# Shaping a nanobody against an ABC transporter substrate-binding protein

A tyrosine just past the end of a helix marks this site, beside a patch of leucines and isoleucines. It belongs to the target, an ABC transporter substrate-binding protein from a Gammaproteobacteria bacterium. Every structure and outcome here is a computer prediction, with no laboratory measurement behind it.

Target: MATALESKALFLNDRESYFTAIEADLESFVDFTAVANVVMARYAADATPAQTQRFATILKTTLTRFYGASLVSYNGEELVFLPNPNPSDDPRADTVVSMELRGDINLQLRYQMFITDEDTWKLKNLSLAGINLGRQYYSQFSALMTEHDNDIDAVLDNWR

Starting nanobody: QVQLVESGGGLVQPGGSLRLSCAASGSEVPPFMMGWYRQAPGEQRESVASMSIFGNTDYADSVKGRFTISRDNAKNTVALQMNSLKPEDTAVYYCHAILHFLVHVKNYWGQGTQVTVSS

A model of the two together, with the target as the first chain:
């Protein structure tokens, strides 16, 4: 992550440059095309590459705005790595990184990581408190597909 | 800063009803999770009901069928409709929210509101 203190100063003085920096940071460890494919799930095969890229951009823009605005006021609680109970023998296999927020109540986070063709590890899905975000957004995508007669462009036009 | 503001507690007879309400201010995004915990004297705080931003609900077994949680994501509010109240429901009820943004997560708590069910 870029330093939060330098980013806070930029947020106060130049919001466009701030969010450009946040977007670059997010892209360094999130693969939004992979996230789009996870969210579309079985519908991913029905999407053209242009439709998938459009969805990835929508997801990136939304996360950049929410993450950047939230990060300014974040005061940091401690996350603790949890051991992988089922380590793979394949060092390139998809990996779940588990963490726990320790505090007033304990919350488990699970990050689904994979290695890209460029040999970098990136995030494509996560779970918080037992809720799989990819599955939840798939439910939203699927409902919109039904509402709009399986018209992916209409779904993307109405994505909230 | 995110702040949770609660209302709706009070004194009620067994079989009565109360509605708790909580508003989250200072958040640009709806909280990932909003809900209610309760704590009776000498006991640990326990989950009562929760609802995710997606509408997934969870209820303690002791309140299922009697309590209903609802959210208004546009107003960042959560409410708990408590019906058929019993003396064992007597506790301080705390609004709870989980804000999540990627690798950052934080719990927020309200000040608590007393619910007393007196036979």

Numbering is sequential along each chain, not by an antibody scheme. Substitutions are always in the binder, and each variant is compared with the incumbent, the best design so far.

## S52W and I98P

Should S52W with I98P be considered a gain-of-binding variant? No, predicted binding falls sharply. In the incumbent, CDR2's S52 grazes target I131 and CDR3's I98 rests on target L107, but the variant cannot be placed reliably. Tryptophan may crowd the interface, or proline may distort the loop.

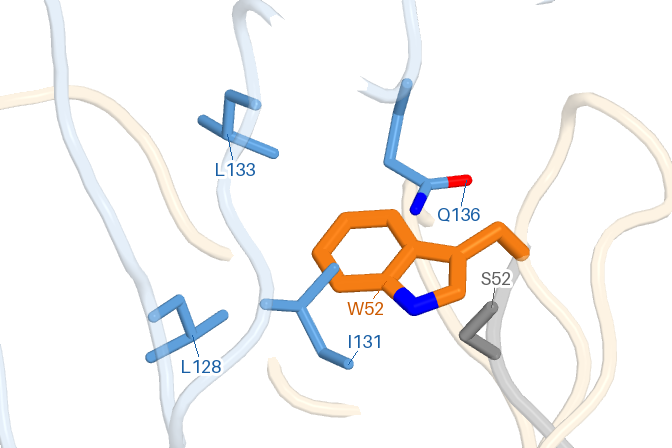
S52W near target L128, I131, L133 and Q136, with the old side chain gray, the new one orange and target residues blue. Dashes in these pictures mark polar contacts in a single prediction; a bond that most other predictions lack is treated as absent in the text.

## E28G and N107H

Would E28G with N107H leave the binder holding the target any differently? Yes, far more weakly in the prediction. CDR1's E28 lies against target A69 and CDR3's N107 against target I105; afterward, the binding position is uncertain. Glycine removes a side chain and histidine adds bulk, so either could be responsible.

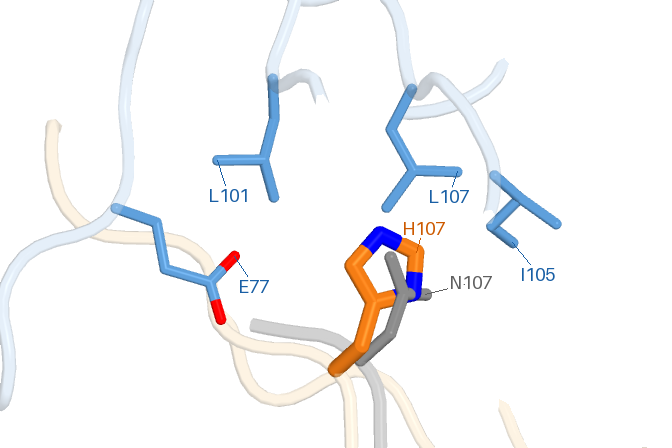
N107H beside target E77, L101, I105 and L107.

## F54N and V103Y

Is the binder improved by F54N with V103Y? It appears not; modelled binding is much worse. CDR2's F54 covers target I131, L133, Q136 and Y137, while CDR3's V103 meets target Y111. No dependable complex emerges. Asparagine probably covers that largely hydrophobic patch poorly, though tyrosine could also be too big.

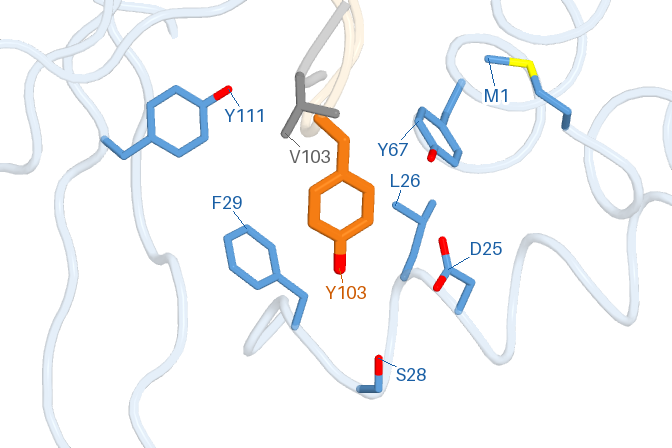
V103Y with target F29, Y67 and Y111 among its neighbors.

## L102M

What is L102M likely to do to binding? Likely diminish it greatly. CDR3's L102 nestles against target F29 and Y67, with a backbone hydrogen bond to target Y111. With methionine, the pose becomes unreliable. Both side chains are hydrophobic, which suggests that leucine's branched shape matters.

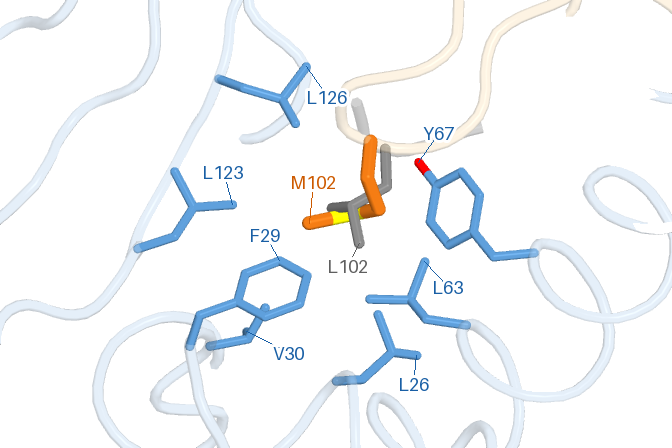
L102M among target L26, F29, L63 and Y67.

## V29P and N107H

Should we worry that V29P with N107H might wreck binding? Yes, binding is predicted to worsen. CDR1's V29 touches target F66 and binder N107 touches target I105, but the variant's contacts are unresolved. The loss is smaller than with E28G and N107H, so the shared histidine cannot explain everything.

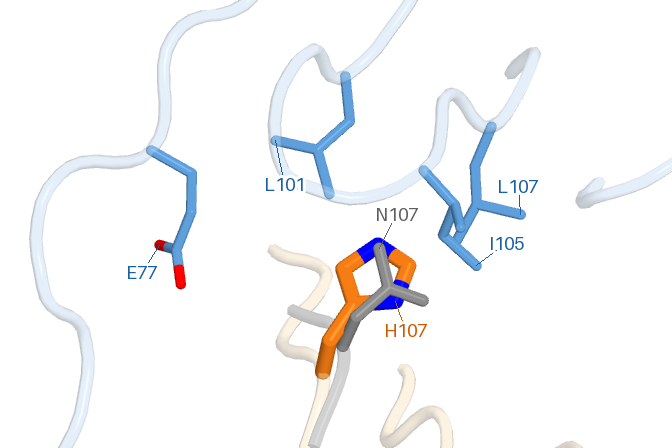
N107H near target E77, L101, I105 and L107.

## F101Y

Will the target be bound less tightly after F101Y? Yes, the prediction is weaker. CDR3's F101 sits against target Y67, S70 and Y74, whereas the tyrosine version finds no clear placement. The only addition is a hydroxyl, which may lack room or a hydrogen-bond partner.

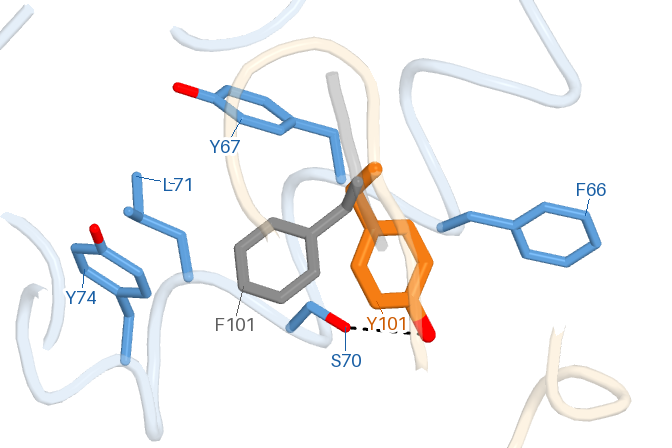
F101Y beside target F66, Y67, S70, L71 and Y74.

## F54L and N107K

Does F54L with N107K count as a gain-of-binding variant? No, it loses heavily in predicted binding. Binder F54 spans target I131, L133, Q136 and Y137, and binder N107 adjoins target I105. The variant yields no trustworthy arrangement. Leucine may cover too little, or lysine's charge may sit badly beside isoleucine.

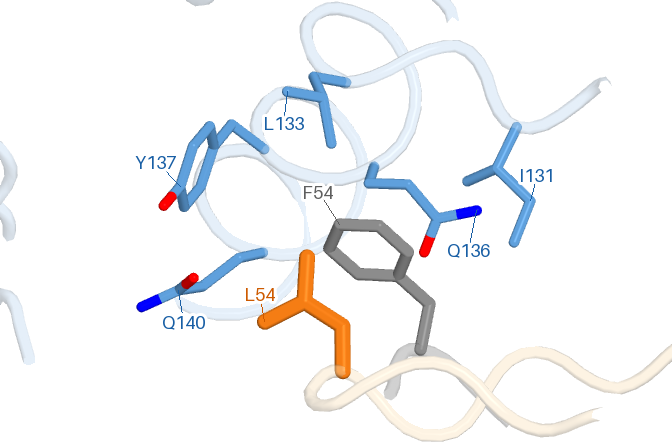
F54L facing target I131, L133, Q136 and Y137.

## H96R and F101Y

Would H96R with F101Y bind any differently from the incumbent? Yes, it is expected to bind much more weakly. CDR3's H96 leans on target I105 and binder F101 on target Y67, S70 and Y74; the new complex is poorly defined. F101Y alone costs less, suggesting that a long, charged arginine adds harm beside I105.

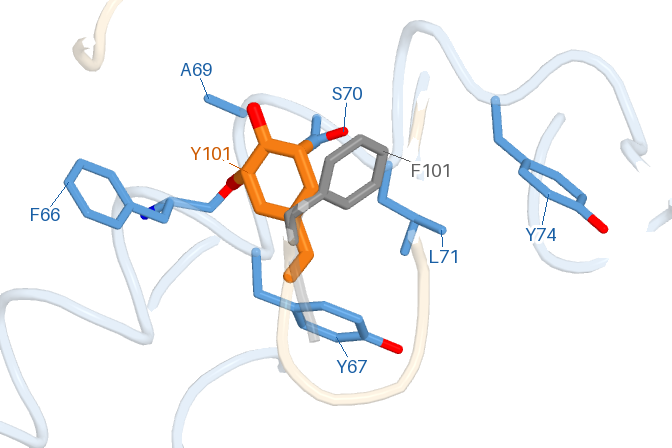
F101Y with target F66, Y67, S70 and Y74.

## S27T and I98V

Is the binder improved by S27T with I98V? It appears so; predicted binding strengthens. CDR1 position 27 makes no lasting target contact as either residue, and binder V98 meets target L107 just as isoleucine does. The contacts do not explain the gain. Both substitutions enter the incumbent.

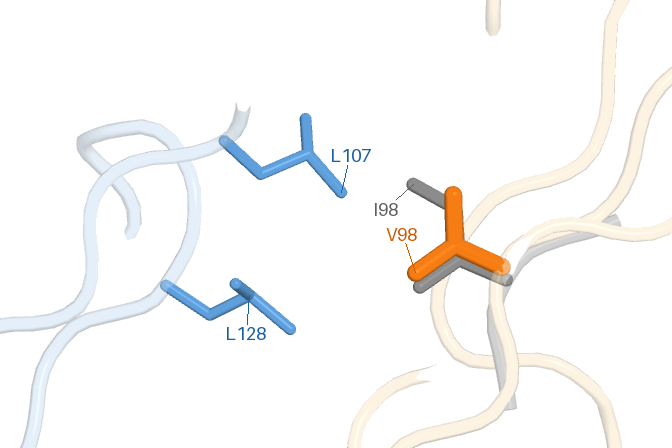
I98V next to target L107 and L128.

## S52E and V105A

What are S52E and V105A likely to do to binding? Likely reduce it severely. Binder S52 skims target I131, while CDR3's V105 contacts target L101 and L109 and hydrogen-bonds through its backbone to target Y74. The variant's position is indeterminate. Glutamate brings charge to a greasy surface, and alanine may leave a gap.

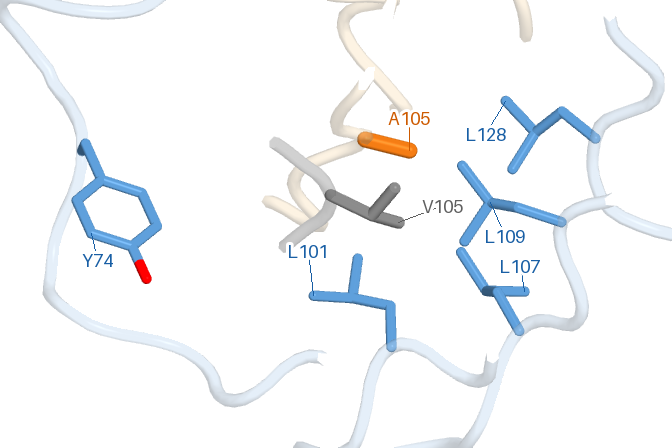
V105A among target Y74, L101, L107, L109 and L128.

## F101K

Is there reason to fear that F101K wrecks binding? Yes, a large loss is predicted. Binder F101 now rests only on target S70, and with lysine no convincing complex forms. The ring's other partners in the starting design are aromatic, so a charge is probably unwelcome here.

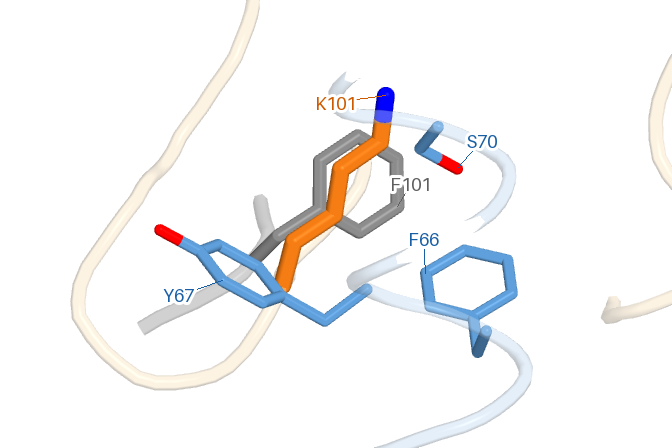
F101K near target F66, Y67 and S70.

## H100F

Will the target be held less tightly after H100F? No, more tightly, according to the prediction. CDR3's H100 contacts target L126 and L128. Phenylalanine keeps both, reaches target L109 and L133, and adds a backbone hydrogen bond to target Y74. A nonpolar ring plausibly suits these four leucines better than polar histidine.

Elsewhere, binder V29 picks up target A69 and S70, and binder L99 picks up target Y74. Binder F101 stops packing against target S70, as does binder H104 against target Y67. H100F joins the incumbent.

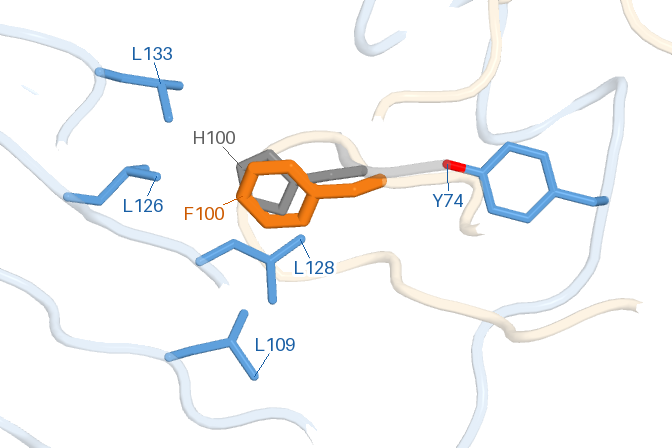
H100F among target Y74, L109, L126, L128 and L133.

## F101G and H104S

Should F101G with H104S be called a gain-of-binding variant? No, computed binding drops steeply. Binder F101 now contacts target L63, F66 and Y67. CDR3's H104 fits against target L71 and Y74 and hydrogen-bonds to the backbone of target S70, Y74 and G76. The variant has no settled placement, perhaps because two anchoring rings disappear together.

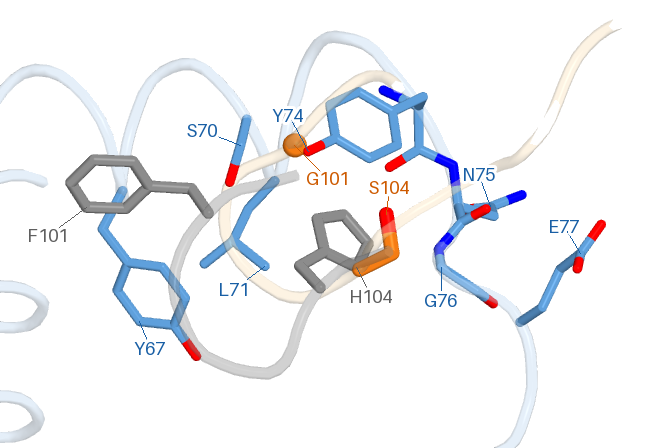
H104S and F101G laid onto the earlier design's pose, near target Y67, S70, Y74 and G76.

## G26L and L102Y

Would G26L with L102Y change how well the target is bound? Yes, modelled binding is far weaker. CDR1's G26 brushes target S73, but leucine makes no consistent contact. The binder adopts another pose: its residue 102 trades target F29 and Y67 for target S70, Y74, L101 and L109, keeping the backbone hydrogen bond to target Y111. Tyrosine may not fit leucine's niche, though G26L could contribute.

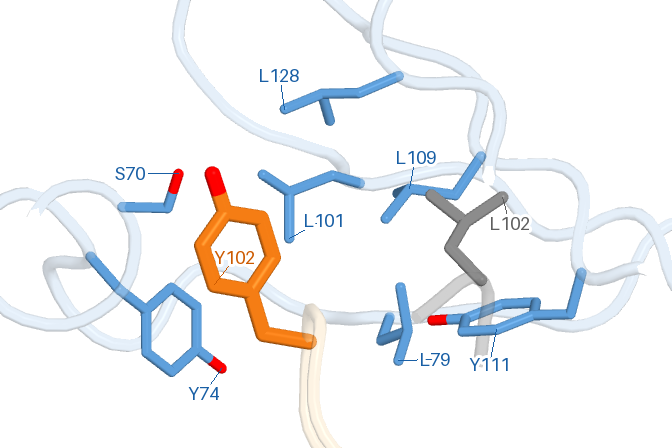
L102Y, with the old binder laid onto the new pose, near target S70, Y74, L101, L109 and Y111.

## V29T and V105L

Do V29T and V105L improve the binder? It appears not; predicted binding worsens greatly. Binder V29 lies on target A69 and S70. Binder V105 touches target L101 and pairs backbone to backbone with target E77. The variant's geometry is uncertain. Threonine adds polarity, while leucine's extra length might disturb that pairing.

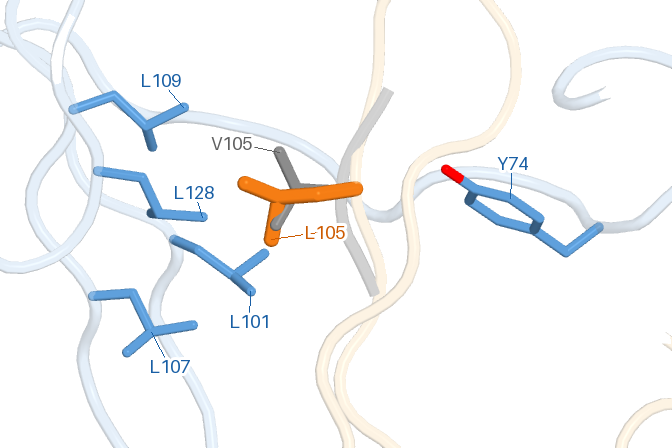
V105L laid onto the earlier design's pose, near target Y74, L101, L107 and L109.

## I53Q and F101V

What are I53Q and F101V likely to do to binding? Likely enhance it. CDR2's I53 has no stable target contact, whereas glutamine just reaches target Y137 and R160. Binder V101 keeps target F66 and Y67 and exchanges target L63 for S70.

Binder H104 also gains packing against target S70, binder N107 gains a backbone hydrogen bond to target E77, and binder F54 loses target I131. A compact nonpolar valine may let CDR3 settle, but neither substitution is tested alone. Both pass into the incumbent.

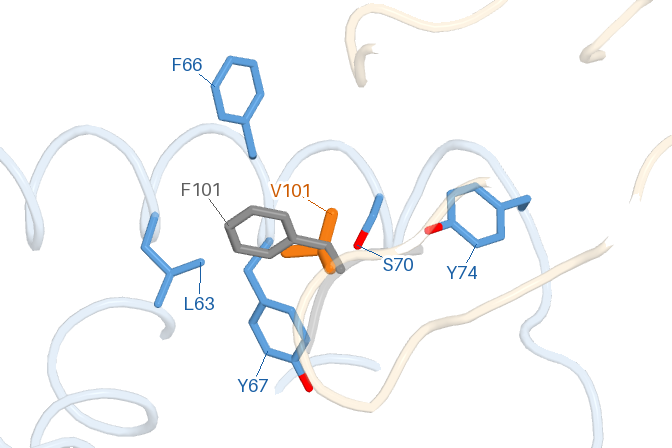
F101V beside target L63, F66, Y67, S70 and Y74.

## H104F and V105S

Should we worry about H104F with V105S? Yes, binding is expected to suffer badly. Binder H104 hydrogen-bonds to target S70, Y74 and G76, and binder V105 rests on target L101. The variant cannot be positioned with confidence. Phenylalanine lacks histidine's hydrogen-bonding nitrogens, and serine offers leucine little, so either may be at fault.

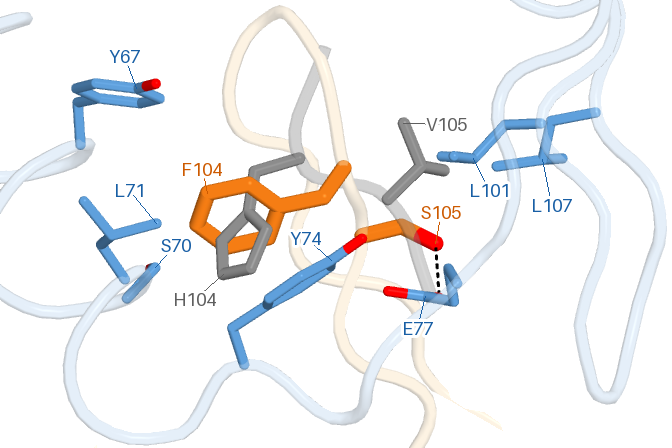
H104F and V105S near target S70, L71, Y74, E77 and L101.

## What this target wants

The best design carries S27T, I53Q, I98V, H100F and F101V. Its modelled interface is confident, and its predicted binding far exceeds that of the start.

Final nanobody: QVQLVESGGGLVQPGGSLRLSCAASGTEVPPFMMGWYRQAPGEQRESVASMSQFGNTDYADSVKGRFTISRDNAKNTVALQMNSLKPEDTAVYYCHAVLFVLVHVKNYWGQGTQVTVSS

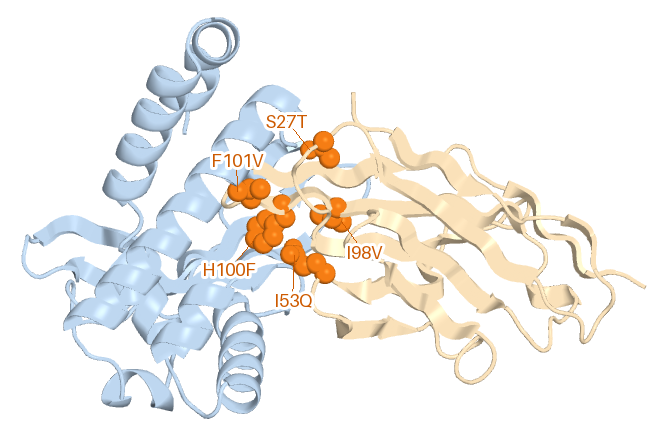
The final complex, target pale blue and binder pale orange, with side chains that differ from the start as orange spheres.

The predictions favor a hydrophobic CDR3 with closely fitted side chains. The clearest evidence supports binder F100 among target L109, L126, L128 and L133, and binder L102 against target F29, L63 and Y67. Binder position 101 appears to need a nonpolar side chain, with valine in the best design.

Paired substitutions give weaker support for keeping binder H104 hydrogen-bonded to the target loop around Y74, binder V105 on target L101, and binder F54 over target L133, Q136 and Y137. At the edges, binder E28 and K106 form modelled salt bridges with target R65 and E77, respectively.

The predictions argue against tyrosine or lysine at binder 101 and methionine at binder 102. More tentatively, they discourage adding charge beside target I105 or I131, and resizing the binder's valine at 105.